Designing an antibody against an Enterovibrio HPr domain-containing protein

How does an antibody hold a surface where oily and charged side chains lie side by side? This site on an HPr domain-containing protein from Enterovibrio presents a helix carrying both hydrophobic and acidic residues, next to a strand bearing lysines and a loop bearing a tryptophan. Covering nonpolar groups is generally favorable, but charges stripped of water need new partners.

The target sequence is: MEEHVKAKVWLTGGFDLHVRPAARLARLMQGYDARVELAETVDGPWVCATRQAALVRLKLRSDYPVYIRASGQDKIAAMSVIVDCLEGVDCQQRENR

The starting antibody Fv is: VH: EVKLLESGPGLVAPSESLSITCTISGFSVTSVKVSWIRQPPGKGLEWLGVIYKSGSTYFNSLFKSRLSITRDNSKSQVFLEMDSLQTDDTAMYYCAKDYPIRGFDYWGQGTSVTVSS VL: EIVMTQSPKFMSTSIGDRVNITCKATQNVNDQLTWYQQKPGQSPQALIFLASIPLTGVPARFTGSGSGTDFTLTINNVKSEDLADYFCLQSDDLQLTFGSGTKLEIK

Backbone model:
């Protein structure tokens, strides 16, 4: 039985998970021995954080939390990283287009 | 080494405003999420509000109308301002660094504020 | 607002005893519960995060348990340096709330 750590993240900083931030997040999460999943509700449906296309389809709203769960060997580290990313600017696109 | 240090007025008259400065060293003020917490004498801890890395703020609903949190990146400082002080606002005031999932991992030593006529 | 109620408010114990401090939430806060220790004259320090995971350097005699609404901090083999106030903090909601606090004295 997999044990999850769980968190809620509020996107009060105006983070928008469009194509490039989603790609950056997906790439970042691949560096952890953990399965990290996001959902719009506490009951899912859950989207794997390494799947860019699925991340882009999430309907994230500033007045509702993003639900996150993580399992695996690196679950604590991975959770800390993704929460930091979603609360800040670290995963936002910075490249010229 | 990360350090936070609060500096405040010490004594404030009722109905006046409070301004407390949190000076941060060891990292950029825009790379941290900072909360303000207070502790009335002999009582528990009370979370007041937070400033995120982006500069966005969120406040405890009980204090929201009286609070402001801002920062000055060039001075590595975060500021707490509170209006319309009363004697029950007497407390030790702390700033603390919020680390995702792990809670407040660094606290300042606190600054005592007494509200008295 | 999520209210966090701690029990007991005050406890006097002897060196070597086992102490349980409970924290109860008015609604489900999942595992988003951190325990803090505040020694006399000092700022609070985090002990346990995510209800049960100790921070680096925290002695093994401190353990956390529970999830949802009911949480327990256990101090095994109490030592004189454990004289402190203990607080829980829920961070499941955007508005953070501390528990009412527990004062631990050592006989």
């Amino acid at each position: 039985m997999e044990e999850h750590v769980k968190a809620k993240v509020w996107l009060t900083g105006g983070f928008d998970l469009h194509v490039r931030p989603a790609a950056r997040l997906a790439r970042l999460m691949q560096g952890y021995d953990a399965r990290v999943e996001l959902a719009e509700t506490v009951d899912g449906p859950w989207v794997c954080a390494t799947r860019q296309a699925a991340l882009v389809r999430l309907k994230l709203r500033s007045d509702y939390p993003v639900y996150i769960r993580a399992s695996g060997q690196d679950k604590i580290a991975a959770m800390s990283v993704i929460v930091d990313c979603l609360e800040g600017v670290d995963c936002q696109q910075r490249e010229n287009r | 080494e990360v350090k936070l240090l609060e500096s405040g007025p010490g004594l404030v008259a009722p109905s006046e405003s409070l301004s407390i400065t949190c000076t941060i060293s060891g990292f950029s003020v825009t790379s941290v999420k900072v909360s303000w917490i207070r502790q009335p004498p002999g009582k528990g801890l009370e979370w007041l509000g937070v400033i995120y890395k982006s500069g966005s703020t969120y406040f405890n609903s009980l204090f929201k109308s009286r609070l402001s949190i801002t920062r000055d990146n060039s001075k590595s400082q975060v500021f707490l301002e509170m209006d319309s002080l009363q004697t029950d606002d007497t407390a030790m005031y702390y700033c603390a660094k919020d680390y995702p999932i792990r809670g407040f991992d660094y606290w300042g030593q606190g600054t005592s504020v007494t509200v008295s006529s | 607002e999520i209210v966090m109620t701690q029990s007991p408010k005050f406890m006097s114990t002897s060196i070597g005893d086992r102490v349980n401090i409970t924290c109860k939430a008015t609604q489900n806060v999942n595992d988003q519960l951190t325990w803090y220790q505040q020694k006399p004259g000092q700022s609070p320090q985090a002990l346990i995060f995510l209800a049960s995971i100790p921070l680096t350097g925290v002695p093994a005699r401190f353990t956390g348990s529970g999830s949802g609404t009911d949480f327990t901090l256990t101090i095994n083999n109490v030592k004189s340096e454990d004289l402190a106030d203990y607080f829980c903090l829920q961070s499941d909601d955007l508005q953070l709330t501390f528990g009412s606090g527990t004062k631990l004295e050592i006989k």

Numbering is sequential along each chain, and antibody residues are marked VH or VL. All structures and effects described here come from computation, not from experiment.

At the start, VH Lys33 forms a salt bridge with target Glu87, VH Lys53 with target Asp84 and Asp90, and VL Asp92 with target Lys8. CDR-H3 lies against the helix, while VL side chains cover target Ile76 and Trp10. This design is the first running best.

What happens with VH Arg102Thr in CDR-H3 and VL Phe49Thr in the framework? The pair is predicted to destabilize the complex greatly. The arginine grazes target Ile76 and Ser80, and the phenylalanine rests against Ile76, but the new design cannot be placed reliably. Lost hydrophobic cover is a plausible cause, though neither substitution is isolated.

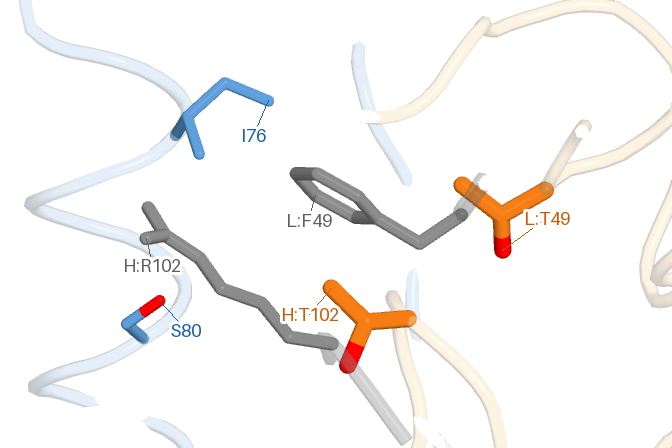
VH Arg102Thr and VL Phe49Thr near target Ile76 and Ser80, with old side chains gray, new ones orange and target residues blue. Dashes in these pictures mark polar contacts in a single prediction; only those that persist from model to model count as bonds in the text.

What does VL Leu55Phe do in CDR-L2? It is predicted to be tolerated, without gain, and is not kept. Neither side chain holds a contact with the target. Elsewhere, new packing against target Thr12 and Lys6 accompanies loss of the hydrogen bond from the VH Pro100 backbone to target Ser80.

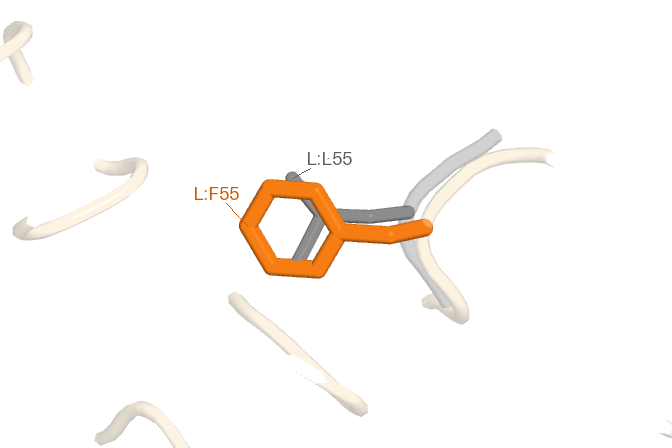
VL Leu55Phe, with no target residue near enough to draw.

How about VH Tyr99His in CDR-H3 with VL Leu50Arg in CDR-L2? The predicted effect is strongly negative. The tyrosine brushes target Ser80, and the leucine skims target Val5, Lys6 and Ile76; afterward, no dependable arrangement emerges. Arginine may sit poorly among nonpolar residues and a lysine, but the histidine could also be responsible.

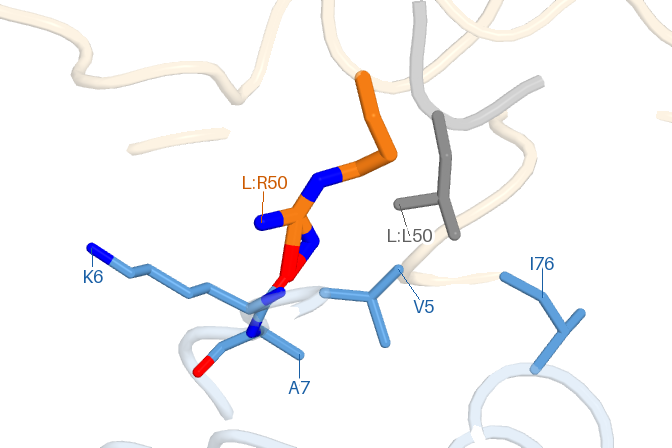
VL Leu50Arg beside target Val5, Lys6, Ala7 and Ile76.

What comes of moving a branch in CDR-H3, with VH Ile101Leu? Predicted binding is essentially unchanged, so isoleucine stays. Leucine retains contact with target Met79 and trades Val83 for Ser80, while the VH Pro100 hydrogen bond disappears. This patch seems to accept either hydrophobic shape.

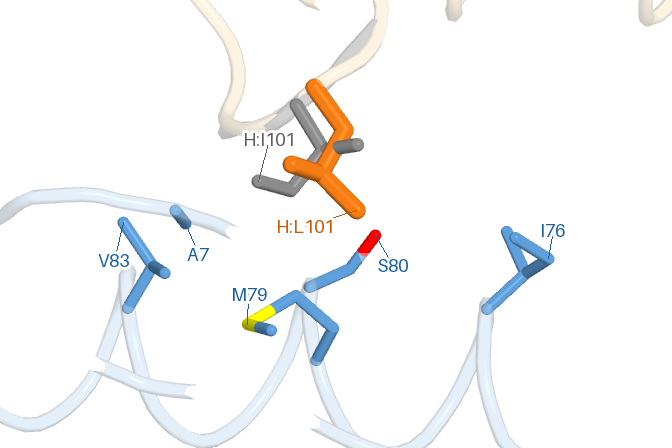
VH Ile101Leu among target Met79, Ser80 and Val83.

What if VH Tyr52Ala in CDR-H2 joins VL Leu94Ser in CDR-L3? Together they are predicted to impair binding severely. The tyrosine lightly meets target Thr12 and Glu87, and the leucine leans on target Trp10. With both shortened, the model finds no convincing fit, perhaps because too little surface remains to cover that loop.

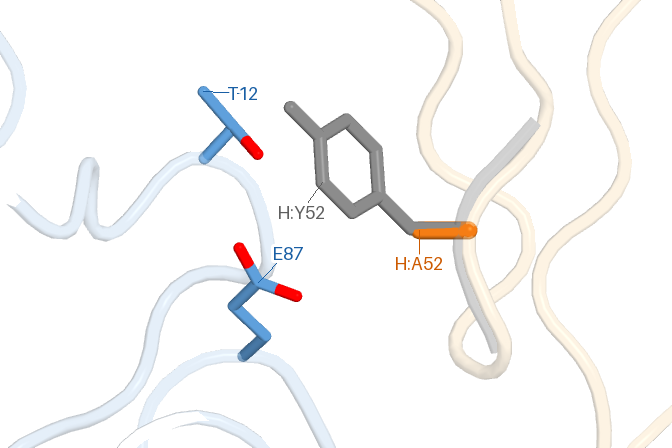
VH Tyr52Ala, laid onto the earlier design's pose, with target Thr12 and Glu87.

How does a design with VH Arg102Gly in CDR-H3 and VL Asp93Asn in CDR-L3 fare? These substitutions are predicted to diminish binding. Glycine gives up the arginine's light contact with the helix, while asparagine grazes target Trp10 as aspartate does. The VH Pro100 hydrogen bond goes, and VL Phe49 leaves target Ile76, possibly reflecting a looser CDR-H3.

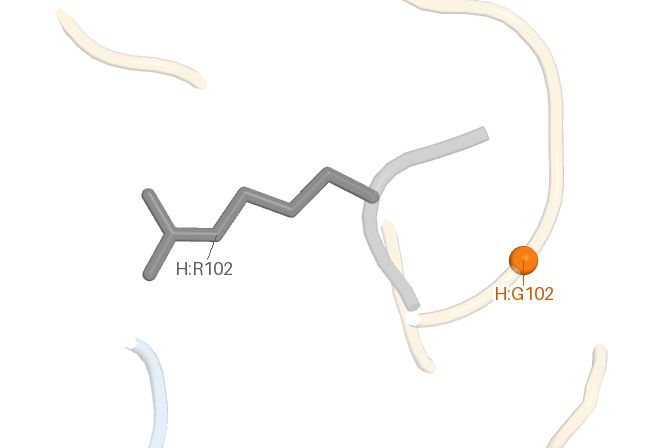
VH Arg102Gly, with the old binder laid onto the new pose and no target residue close enough to draw.

What follows from VH Pro100Tyr in CDR-H3? It is predicted to be damaging. Besides making its backbone hydrogen bond, proline nestles against target Ser80, Val83 and Asp84. The tyrosine design has no trustworthy placement, which suggests that the ring is too bulky so near the helix.

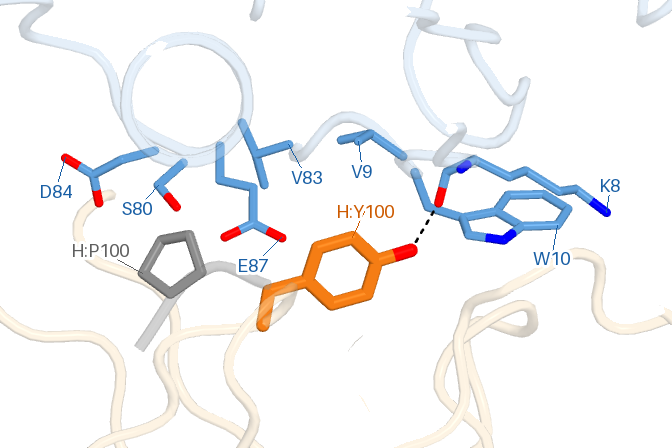
VH Pro100Tyr with target Trp10, Ser80, Val83, Asp84 and Glu87.

And next door, what of VH Tyr99Asp? This is predicted to destabilize the complex sharply, leaving its geometry uncertain. The tyrosine's faint contact with target Ser80 hardly explains that. The ring may support the loop, or the acidic helix may repel an added negative charge.

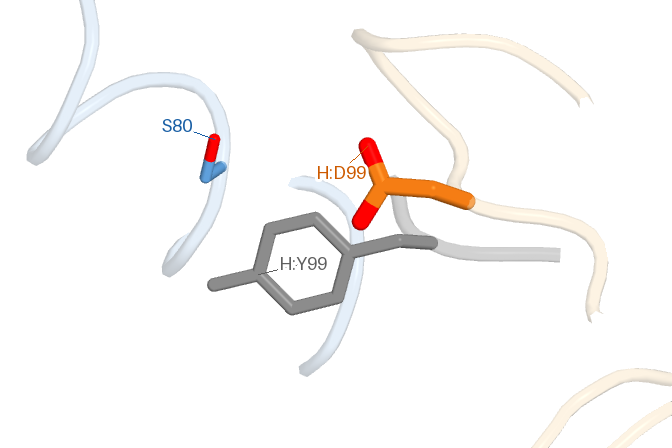
VH Tyr99Asp near target Ser80.

What does VH Ser54Arg bring to CDR-H2? The predicted effect is neutral, and serine stays. Where serine skims target Gly13, arginine lies against target Gly88 and hydrogen bonds to its backbone. Bonds to the strand rearrange and the VH Pro100 hydrogen bond is lost, so gains and losses may cancel.

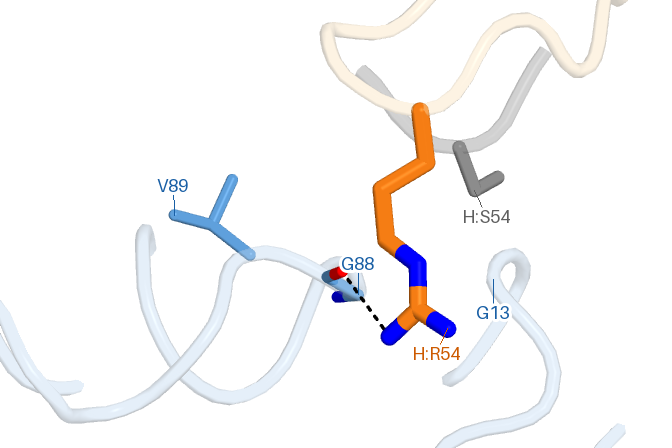
VH Ser54Arg with target Gly13, Gly88 and Val89.

Where do VH Ile101Ala and VL Leu50Ile lead? They are predicted to diminish binding greatly. The original residues meet target Met79 and Val83 and, more faintly, Val5, Lys6 and Ile76; the new contacts cannot be assigned with confidence. Since leucine is tolerated at VH 101, alanine may be too small, although the VL substitution could contribute.

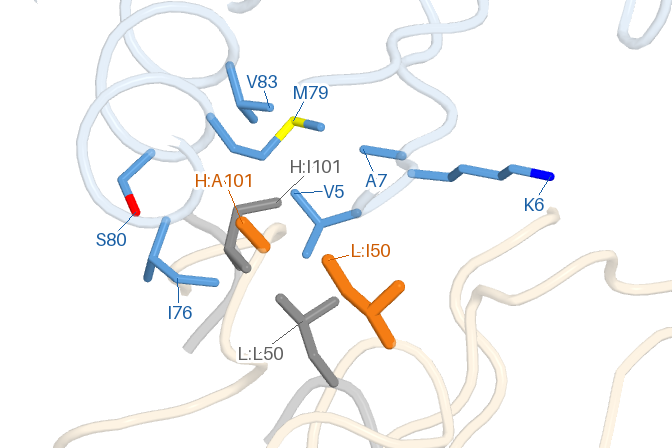
VH Ile101Ala and VL Leu50Ile with target Val5, Ile76, Met79 and Val83.

What is the effect of VH Lys33Thr in CDR-H1? It is predicted to be highly damaging. Lysine pairs with target Glu87, whereas the threonine design settles into no credible complex. A short, neutral side chain cannot replace that salt bridge, which therefore looks like an anchor.

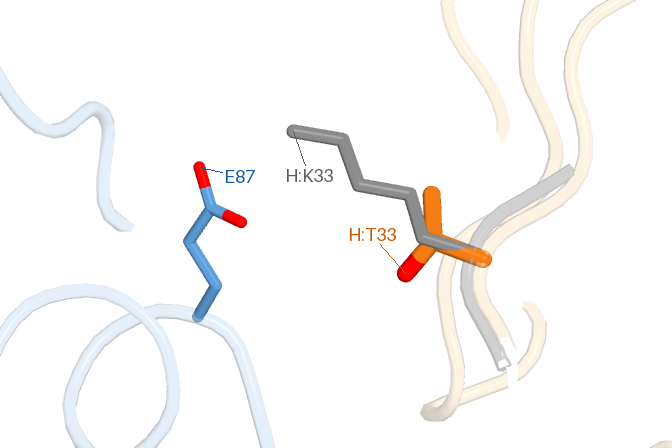
VH Lys33Thr, laid onto the earlier design's pose, with target Glu87.

What about VH Pro100Ser? It is predicted to improve binding, and this design becomes the running best. Proline's contacts with the helix give way to a hydrogen bond with target Glu87. VH Tyr52 now rests on target Thr12, the VL Asp92 backbone bonds to target Trp10, and VL Gln32 switches from the backbone of target Lys6 to that of Lys8. Tyrosine also offers a hydroxyl, so serine's advantage probably depends on its small size.

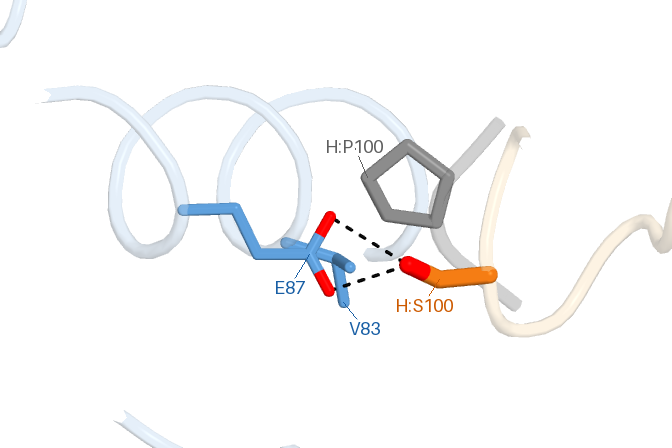
VH Pro100Ser with target Val83 and Glu87, the old binder laid onto the new pose.

On this background, what do VL Ser91Tyr and VL Leu96Asn do in CDR-L3? Their predicted effect is negative, and both are dropped. Neither position engages the target steadily, before or after. VH Ile101 gains contact with target Ser80, and VL Asp31 bonds to the backbone of target Lys6, so the contacts leave the decline unexplained.

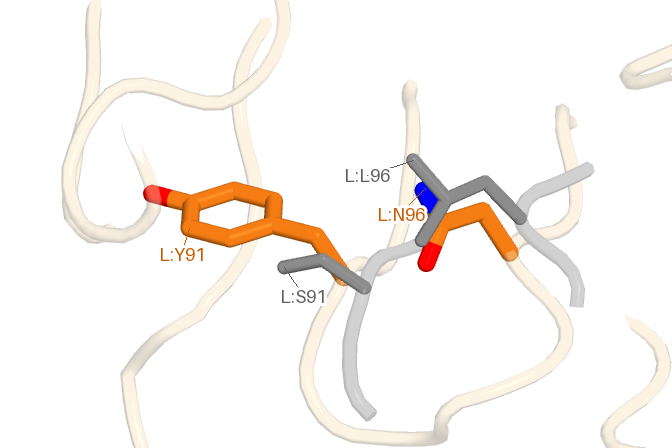
VL Ser91Tyr and VL Leu96Asn, with no target residue near enough to draw.

What if an acid in CDR-L1 is lengthened, as in VL Asp31Glu? The substitution is predicted to be tolerated, leaving the running best unchanged. Aspartate makes no lasting contact, and glutamate only just reaches target Lys6, without forming a salt bridge.

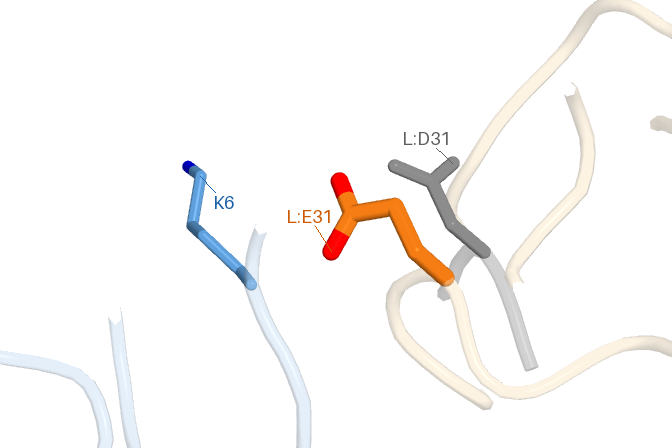
VL Asp31Glu near target Lys6.

How does VL Asp31Glu fare alongside VL Leu94Arg? The pair is predicted to boost binding, and both enter the running best. Glutamate stays clear of steady contact, while arginine takes leucine's place against target Trp10. The antibody shifts: VH Ser54 hydrogen bonds to target Thr12, VH Ser56 rests against that threonine, and VL Gln32 returns to target Lys6, while the VL Asp92 backbone loses its bonds to target Lys8 and Trp10. Because glutamate alone changes little, arginine is the likelier cause, perhaps through its flat, positive end lying on the aromatic ring.

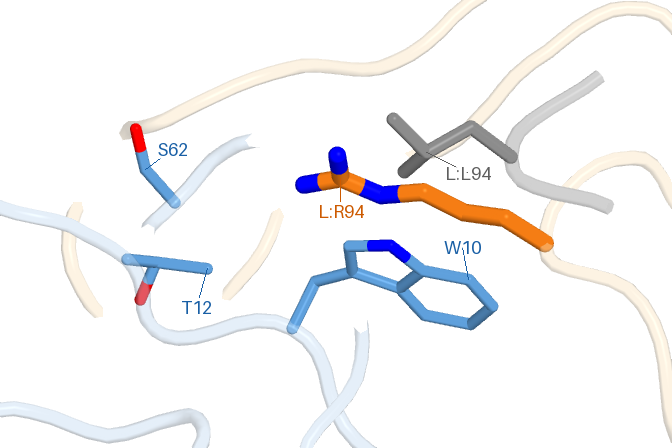
VL Leu94Arg with target Trp10, Thr12 and Ser62.

What, then, does VL Arg94Asn do? It is predicted to impair binding greatly, so arginine stays. Asparagine still meets target Trp10, but the antibody shifts again. Despite new contacts with target Ala7, Lys8 and Trp10, it loses the recent CDR-H2 gains at target Thr12, and VH Tyr52 leaves target Glu87. Merely touching the tryptophan seems insufficient, and a small amide may cover it less well than leucine or arginine.

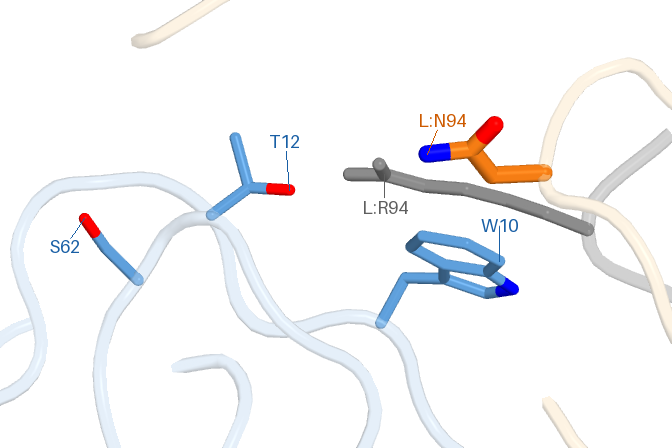
VL Arg94Asn with target Trp10, Thr12 and Ser62.

The best design overall carries VH Pro100Ser, VL Asp31Glu and VL Leu94Arg. Together they are predicted to stabilize the complex greatly relative to the start, although the modelled interface is only moderately certain.

Its sequence is: VH: EVKLLESGPGLVAPSESLSITCTISGFSVTSVKVSWIRQPPGKGLEWLGVIYKSGSTYFNSLFKSRLSITRDNSKSQVFLEMDSLQTDDTAMYYCAKDYSIRGFDYWGQGTSVTVSS VL: EIVMTQSPKFMSTSIGDRVNITCKATQNVNEQLTWYQQKPGQSPQALIFLASIPLTGVPARFTGSGSGTDFTLTINNVKSEDLADYFCLQSDDRQLTFGSGTKLEIK

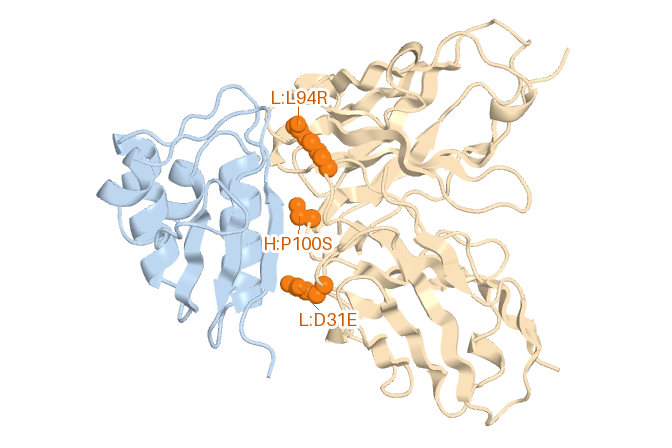
The whole final complex, with the target pale blue, the binder pale orange and side chains that differ from the start as orange spheres.

So what does this target want? At the acidic part of its helix, the predictions favor VH Lys33 and VH Lys53 opposite target Glu87 and Asp84, with a small hydrogen bond donor at VH 100. They favor substantial hydrophobic side chains at VH 101, over target Met79, and at VL 49, 50 and 53, around target Ile76, with VH Arg102 bonding to target Ser80.

Along the strand and loop, they favor VL Gln32 at the backbone of target Lys6, VL Asp92 opposite target Lys8, VL Arg94 on target Trp10, and the CDR-H2 tyrosine and serines around target Thr12. They argue against removing the charge at VH 33, placing an acid at VH 99 or a bulky ring at VH 100, and putting a short polar residue at VL 94. Less certainly, since those substitutions come in pairs, they also discourage trimming the hydrophobic cover on the helix.